How do you grip a surface that mixes negative charge with greasy side chains? Buried carboxylates need partners to replace their water, while hydrophobic groups need a close fit. A site on a NADAR domain-containing protein from Bacillales poses both problems to a nanobody. None of these nanobodies has been made or assayed: structures and outcomes alike are computed.

Target: MAPGFPIFIGDIKIRTSEALYQACRFPHLPDVQRAIIREASPMTAKMKSKPHCRHSRADWDDVRIKIMRWCLRIKLFQNWTTFAVELERTEDFPIVEESHKDSFWGAIPDEDNHLYGTNALGRLLMELREEARNIHEESVVINTPNLEQFLLFGEPIPRITCRLKQQPSVVKSKSEKSDIEQIFLFEE

Starting nanobody: QVQLVESGGGLVQTGDSLRLSCAASGRTFSDYSMGWFRQAPGKERELVAAISRSGGLTYYADFAKGRFTISRDNAKNMLYLRMSSLKPEDTAVYYCAAVRSRILTGSSRMFDYWGQGTQVTVSS

This is the structural model for those sequences.
């Protein structure tokens, strides 16, 4: 996934929503969280999480959609002038993520080219697309999920306030598009 | 950095079948989701079908379902559209389009690279 949608929890910069999502597995293991957050790409953040998966918070499977939704909302509202535009480029079409192995977050073709899987990421992105269209306020408050032990580096994660119209532009002008090989709508 | 060239268009009769091809050159073809779009005179460009990087996911416009089949051959860097039971209203310029993404969507705004198009004309 190309970087370009960083997020902040207080003063902590997190380069990808995937890194925040994976760190939320381990509220009781600050050193594991630091190793994950240190990574610049979603792929390496996921790789740093894998050795510790048996130590995930006990309710992970019950709460991971809630946590992913929260991470994606932060990404959207802290990157309003860029990510909301990318989301609107999908118009009203279905958003489907193709995956080789993950039938929950994406969709997997079977031997007969029929899709199966929940496509939970595509569904969350369609939710966010609708949320973005209905936002008319100048700021948004993102409450934390109602979860026990929702910690980052040992500290409770605060609610986040985002000012939508005054965010700095992080994207260069479209005149630099000549070398654009890839426009990622979403993190990989 | 991918270049797309369509071929296979032409004049056909109502009820005929036709296969469009799109040859891709440049960067690795298998990194791109692909689509076929069409534009009739005086109308806006519209989705015909889209296909994921692996070919495992497809999406069709309602008018294409049951009559058209999108497919790809990543070894040959080719995208195809097999059209059957053609009607005069299928008359249009057909365009091949590409975007480097694992996300499949039918929105023309998502596609960055476009061919020059091939004309399909279906007479009564």
């Amino acid at each position: 996934m190309a970087p370009g949608f960083p997020i902040f929890i207080g003063d902590i910069k997190i380069r990808t929503s995937e890194a925040l999502y994976q760190a939320c597995r381990f509220p009781h293991l600050p050193d594991v969280q630091r190793a994950i957050i240190r990574e610049a790409s979603p792929m390496t953040a996921k790789m740093k999480s894998k050795p510790h998966c048996r130590h995930s918070r006990a309710d992970w499977d019950d709460v991971r959609i809630k946590i992913m939704r929260w991470c994606l909302r932060i990404k959207l509202f802290q990157n309003w002038t860029t990510f909301a535009v990318e989301l609107e480029r999908t118009e009203d079409f279905p958003i489907v993520e193709e995956s080789h192995k993950d039938s929950f977050w994406g969709a997997i073709p079977d031997e007969d080219n029929h899709l199966y899987g929940t496509n939970a990421l595509g569904r969350l992105l369609m939710e966010l697309r609708e949320e973005a269209r209905n936002i008319h306020e100048e700021s948004v408050v993102i409450n934390t999920p109602n979860l026990e032990q929702f910690l980052l580096f040992g500290e409770p994660i605060p609610r986040i306030t985002c000012r939508l119209k005054q965010q700095p532009s992080v994207v260069k002008s479209k005149s630099e598009k000549s070398d654009i090989e890839q426009i990622f709508l979403f993190e990989e | 950095q991918v270049q797309l060239v369509e071929s296979g268009g032409g004049l056909v009769q109502t009820g005929d079948s036709l296969r469009l091809s799109c040859a891709a050159s440049g960067r690795t073809f298998s990194d791109y989701s692909m689509g076929w779009f069409r534009q009739a005179p005086g109308k806006e460009r519209e989705l015909v079908a889209a296909i994921s990087r692996s070919g495992g996911l497809t999406y069709y416009a309602d008018f294409a379902k049951g009559r058209f089949t999108i497919s790809r051959d990543n070894a040959k860097n080719m995208l195809y559209l097999r059209m059957s039971s053609l009607k005069p209203e299928d008359t249009a310029v057909y365009y091949c389009a590409a975007v480097r993404s694992r996300i499949l969507t039918g929105s023309s705004r998502m596609f960055d690279y476009w061919g020059q198009g091939t004309q399909v004309t279906v007479s009564s």

Numbering is sequential along each chain, not by antibody convention. Each variant is built on and compared with the incumbent, the best design so far, and its mutations are kept only if it takes over.

## Leu104Phe and Ser108Arg

What do Leu104Phe and Ser108Arg do in the binder's CDR3 loop?

Prediction: They are expected to help, making this variant the incumbent. The starting design has no reliable placement; now Phe104 hydrogen-bonds backbone to backbone with target Val96, and Arg108 grazes target Glu91. Neither mutation can be credited alone.

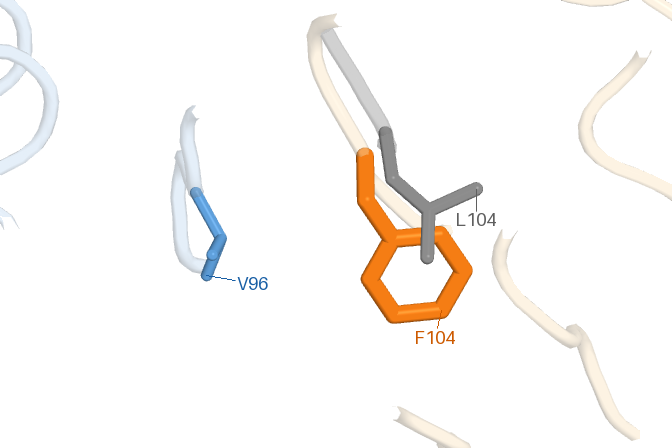
Leu104Phe beside target Val96, with the old side chain gray, the new one orange and target residues blue. Each close-up shows one of several predicted models, with close polar atoms joined by dashes; some don't hold up in repeat predictions, and the text doesn't count them.

## Arg53His

Can CDR2 accommodate Arg53His?

Prediction: Computed affinity falls. Arg53 makes a salt bridge and hydrogen bonds with target Glu98, whereas the variant's placement is uncertain. Histidine, shorter and mostly neutral, probably cannot replace that pairing.

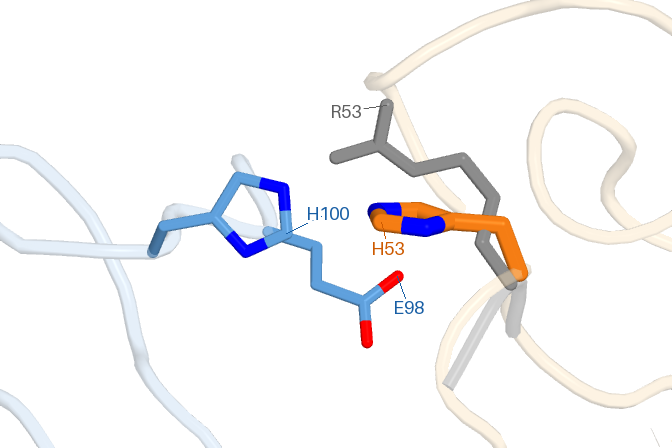
Arg53His, overlaid on the incumbent's pose, with target Glu98 and His100.

## Tyr59Arg

What if Tyr59Arg trades a CDR2 ring for a charge?

Prediction: Expected binding is about unchanged, and the incumbent stays. Tyr59 rests against target Phe93, while arginine only brushes Phe93 and Pro94. The contacts do not explain why losing that packing costs so little.

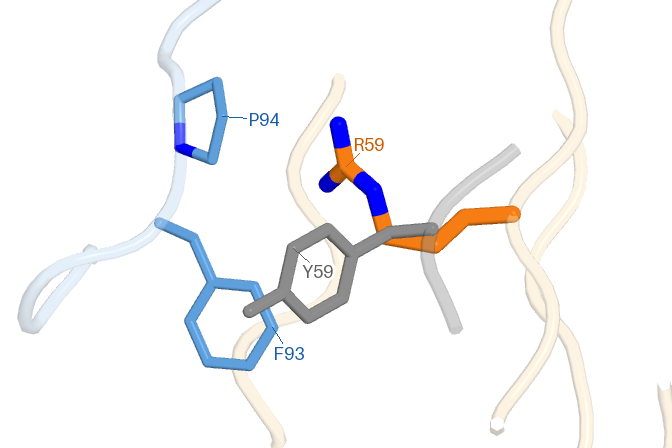
Tyr59Arg with target Phe93 and Pro94.

## Leu57Gly

What follows when Leu57Gly removes a CDR2 side chain?

Prediction: The variant is expected to be a stronger binder and becomes the incumbent. Leucine lies against target Val96 and Leu115; glycine scarcely reaches Leu115. Lost contact cannot itself explain the gain, but glycine may let the loop settle with less strain.

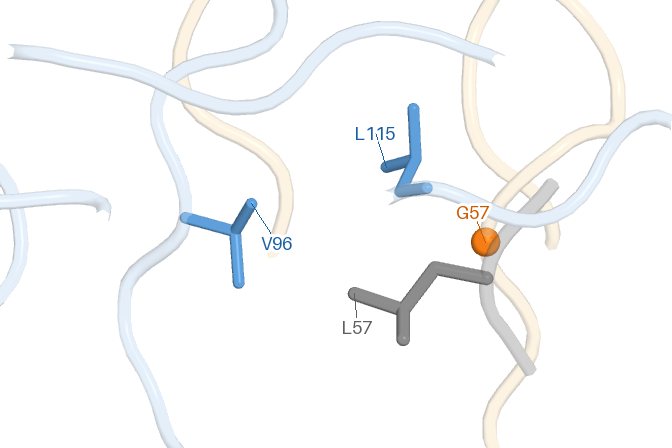
Leu57Gly with target Val96 and Leu115.

## Ser52His

How does Ser52His, also in CDR2, fare?

Prediction: It is expected to hurt badly. Ser52 hydrogen-bonds to target Glu98, and with histidine no convincing complex emerges. A ring may not fit where the small hydroxyl meets the carboxylate.

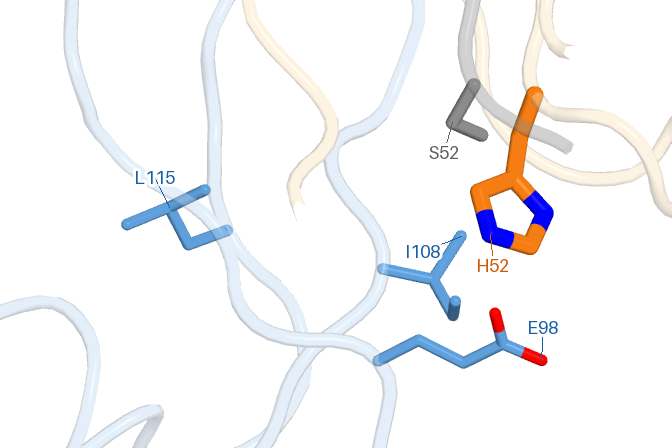
Ser52His with target Glu98, Ile108 and Leu115.

## Ser54Asn, Gly57Trp and Arg102Met

What happens when Ser54Asn and Gly57Trp in CDR2 join Arg102Met in CDR3?

Prediction: Modelled affinity falls steeply, and the pose becomes unreliable. In the incumbent, Ser54 hydrogen-bonds to target Glu98 and Asn113, and Gly57 skims target Leu115. Arg102 pairs with the target's Glu97 charge and Glu98 backbone, and leans on its Phe184. Lost polar bonds or added bulk could be responsible.

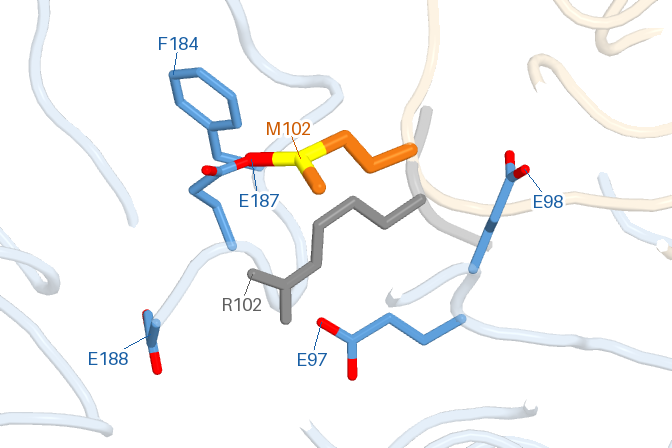
Arg102Met with target Glu97, Glu98 and Phe184.

## Arg102Tyr, Ser107Met and Arg109Asp

How does CDR3 respond to Arg102Tyr, Ser107Met and Arg109Asp?

Prediction: A much weaker binder is expected, with no dependable placement. The mutations remove Arg102's salt bridge, Ser107's hydroxyl bonds to target Arg89 and Glu91, and the Arg109 side chain that lies against that same pair. Shifting charge toward negative probably suits this acidic site poorly, though no mutation is isolated.

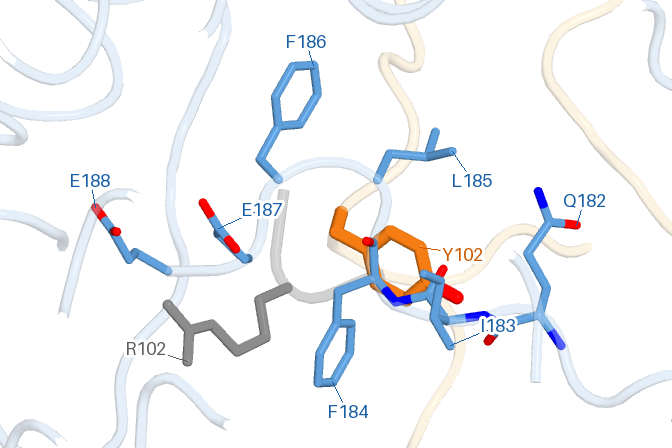
Arg102Tyr, overlaid on the incumbent's pose, with target Gln182 through Glu188.

## Ser33Leu, Ile103Leu and Thr105Val

What comes of Ser33Leu in CDR1 with Ile103Leu and Thr105Val in CDR3?

Prediction: Computed affinity rises, and all three enter the incumbent. Binder position 33 makes no lasting contact either way. Leu103 retains target Ile95 and Glu97 and adds Leu125. Val105 exchanges threonine's hydrogen bond to the target Pro94 backbone for packing against Thr90 and Ile95.

Elsewhere, binder Gly55, Gly56 and Thr58 gain backbone hydrogen bonds to target Asn113, while Leu47 leaves target Phe93 and Arg53 loses hydrogen bonds to target Glu98. A better hydrophobic fit is plausible, but the credit belongs to the set.

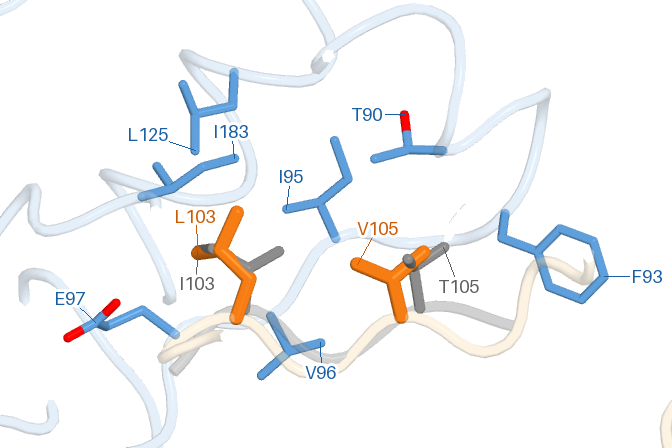
Ile103Leu and Thr105Val with target Thr90, Ile95, Glu97 and Leu125.

## Leu103Phe

Does the larger side chain of Leu103Phe suit this spot?

Prediction: The mutation is expected to hurt. Phenylalanine keeps leucine's partners and adds target Leu121 and Phe186, and binder Ser107 and Met110 gain contacts too. However, Thr58 loses contacts with target Asn113, and Arg102 with target Glu187. The ring may shift the binder at the expense of its grip elsewhere.

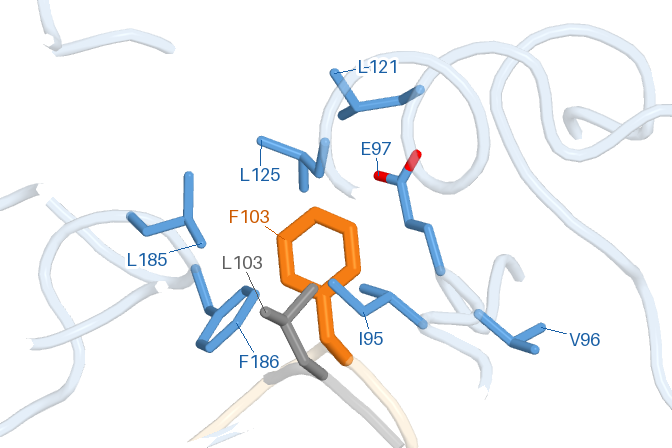
Leu103Phe with target Ile95, Glu97, Leu121, Leu125 and Phe186.

## Gly56Lys

What does a positive charge from Gly56Lys bring to CDR2?

Prediction: Expected affinity drops sharply. Lysine lies against target Pro109, but glycine's backbone bond to target Asn113 disappears, along with those from binder Gly55 and Thr58. This turn probably needs glycine's conformational freedom.

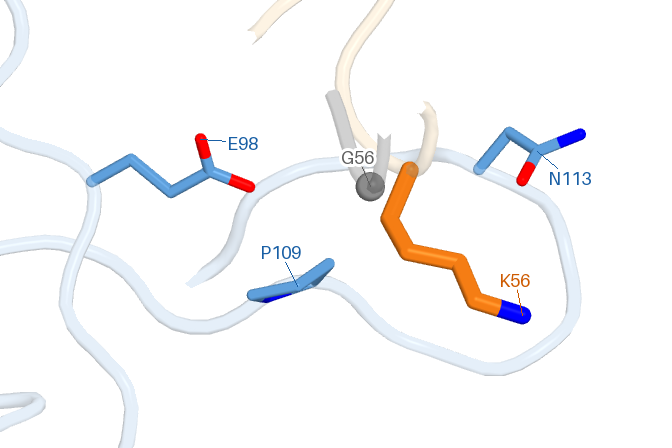
Gly56Lys with target Glu98, Pro109 and Asn113.

## Ser52Glu and Tyr113Glu

How do Ser52Glu in CDR2 and Tyr113Glu in CDR3 play out?

Prediction: The pair is expected to hurt greatly, leaving no trustworthy pose. Binder Tyr113 has no persistent target contact, whereas Ser52 bonds to target Glu98. Repulsion between Glu52 and that carboxylate is a likely cause, although Tyr113Glu may contribute.

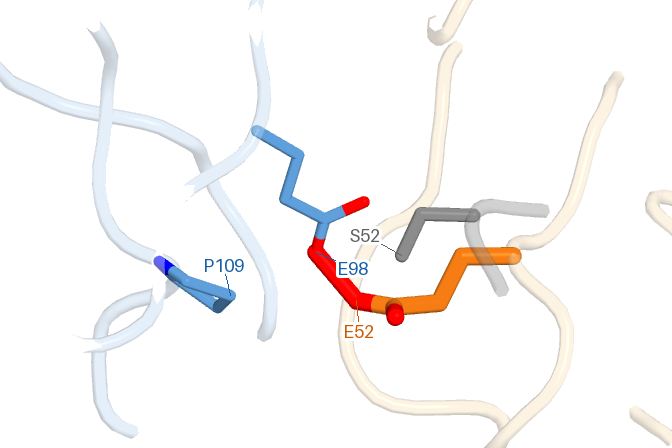
Ser52Glu with target Glu98 and Pro109.

## Met110Ala

What is the effect of trimming a CDR3 side chain with Met110Ala?

Prediction: This variant is expected to bind far more weakly and cannot be placed with confidence. Met110 hydrogen-bonds to target Arg89 through its backbone, which alanine also has, so that contact does not explain the loss. Methionine may support the loop's shape.

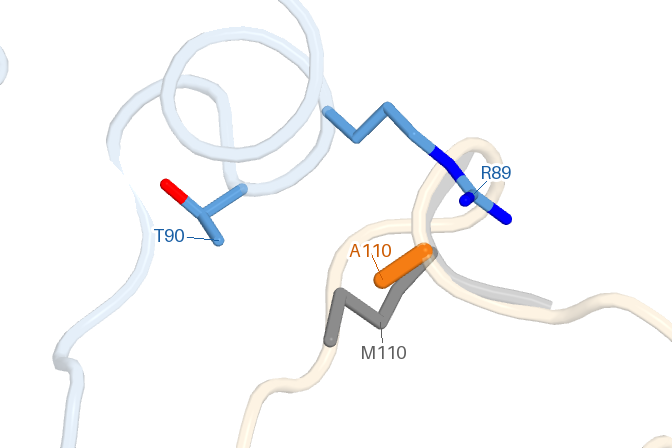
Met110Ala with target Arg89 and Thr90.

## Gly56Val, Gly57Leu and Leu103Ile

What if Gly56Val accompanies two reversions, Gly57Leu and Leu103Ile?

Prediction: Modelled affinity falls a long way. Val56 grazes target Glu98, Leu57 presses against it, and Ile103 exchanges target Leu125 for Leu185. Although Ser107 gains a bond to target Glu91, binder positions 55, 56 and 58 lose theirs to target Asn113. The echo of Gly56Lys suggests a disturbed turn, without singling out one mutation.

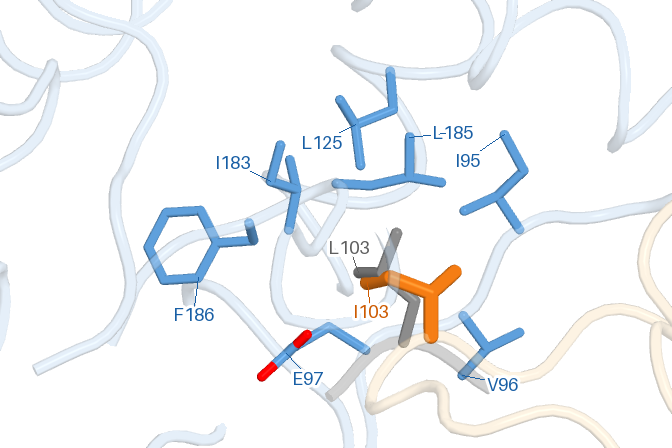
Leu103Ile with target Ile95, Glu97, Leu125 and Leu185.

## Arg100His, Leu103Trp and Met110Glu

Where do Arg100His, Leu103Trp and Met110Glu take CDR3?

Prediction: Much weaker binding is expected, and no clear pose remains. Beforehand, Arg100 lightly contacts target Ile180 and Gln182, Leu103 nestles among target Ile95, Glu97 and Leu125, and Met110 bonds to target Arg89. Tryptophan's bulk, methionine's removal or the more negative charge could each matter.

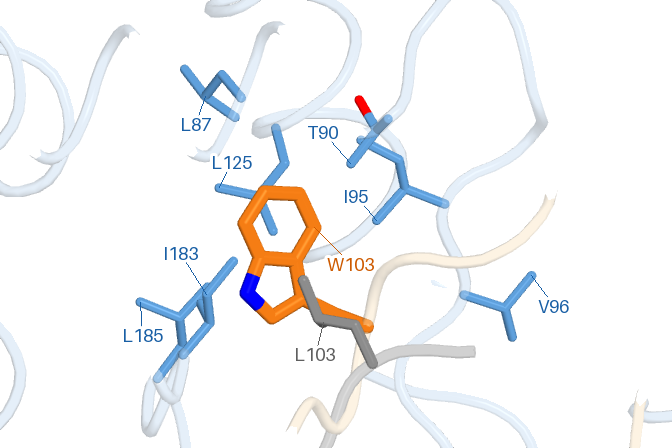
Leu103Trp, overlaid on the incumbent's pose, with target Ile95, Leu125 and Leu185.

## Phe104Leu

What happens when Phe104Leu restores the original CDR3 residue?

Prediction: It is expected to help, giving a new incumbent. Leucine keeps the backbone bond to target Val96 but gives up the ring's packing against Val96 and Leu115. Binder Leu47, Ser54 and Tyr59 gain contacts with target Phe93, Glu98 and Pro94, respectively, while Gly56 and Thr58 lose some with target Asn113. The smaller side chain may let the binder reseat, and those Asn113 contacts appear dispensable here.

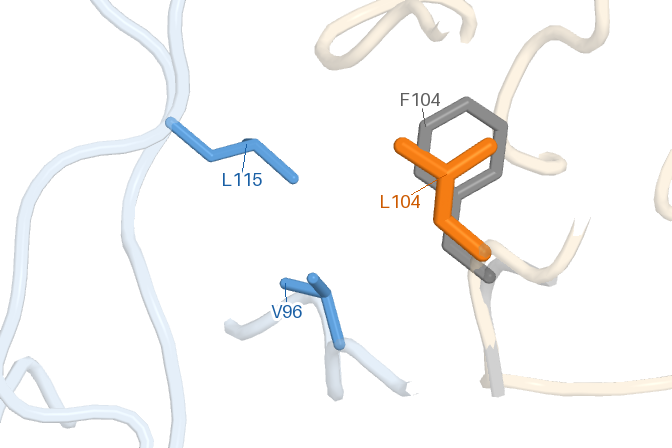
Phe104Leu with target Val96 and Leu115.

## What this target wants

The Phe104Leu variant is the best overall, with a confidently modelled interface and far better predicted binding than the start. It carries Ser33Leu, Leu57Gly, Ile103Leu, Thr105Val and Ser108Arg.

Final nanobody: QVQLVESGGGLVQTGDSLRLSCAASGRTFSDYLMGWFRQAPGKERELVAAISRSGGGTYYADFAKGRFTISRDNAKNMLYLRMSSLKPEDTAVYYCAAVRSRLLVGSRRMFDYWGQGTQVTVSS

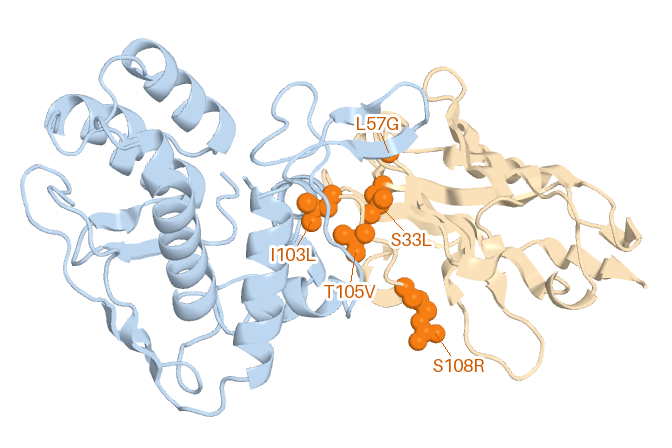
The final complex, with the target pale blue, the binder pale orange and side chains that differ from the start as orange spheres.

The predictions favor a CDR3 whose backbone, at positions 102 and 104, pairs with target Glu98 and Val96, while the moderate aliphatic side chains of Leu103 and Val105 cover target Ile95. Binder Leu47 and Tyr59 rest on target Phe93. Polar partners surround this center: Ser52 and Ser54 offer small hydroxyls to target Glu98, Arg109 forms salt bridges with target Glu88 and Glu91, and Ser107, Met110 and Asp112 engage target Arg89.

They also favor keeping glycine at binder positions 56 and 57, arginine at 53 and methionine at 110. They disfavor larger residues at 52, aromatic rings at 103 and, in the final setting, phenylalanine at 104. On the less direct evidence of combined mutations, they also argue against adding negative charge opposite this acidic site.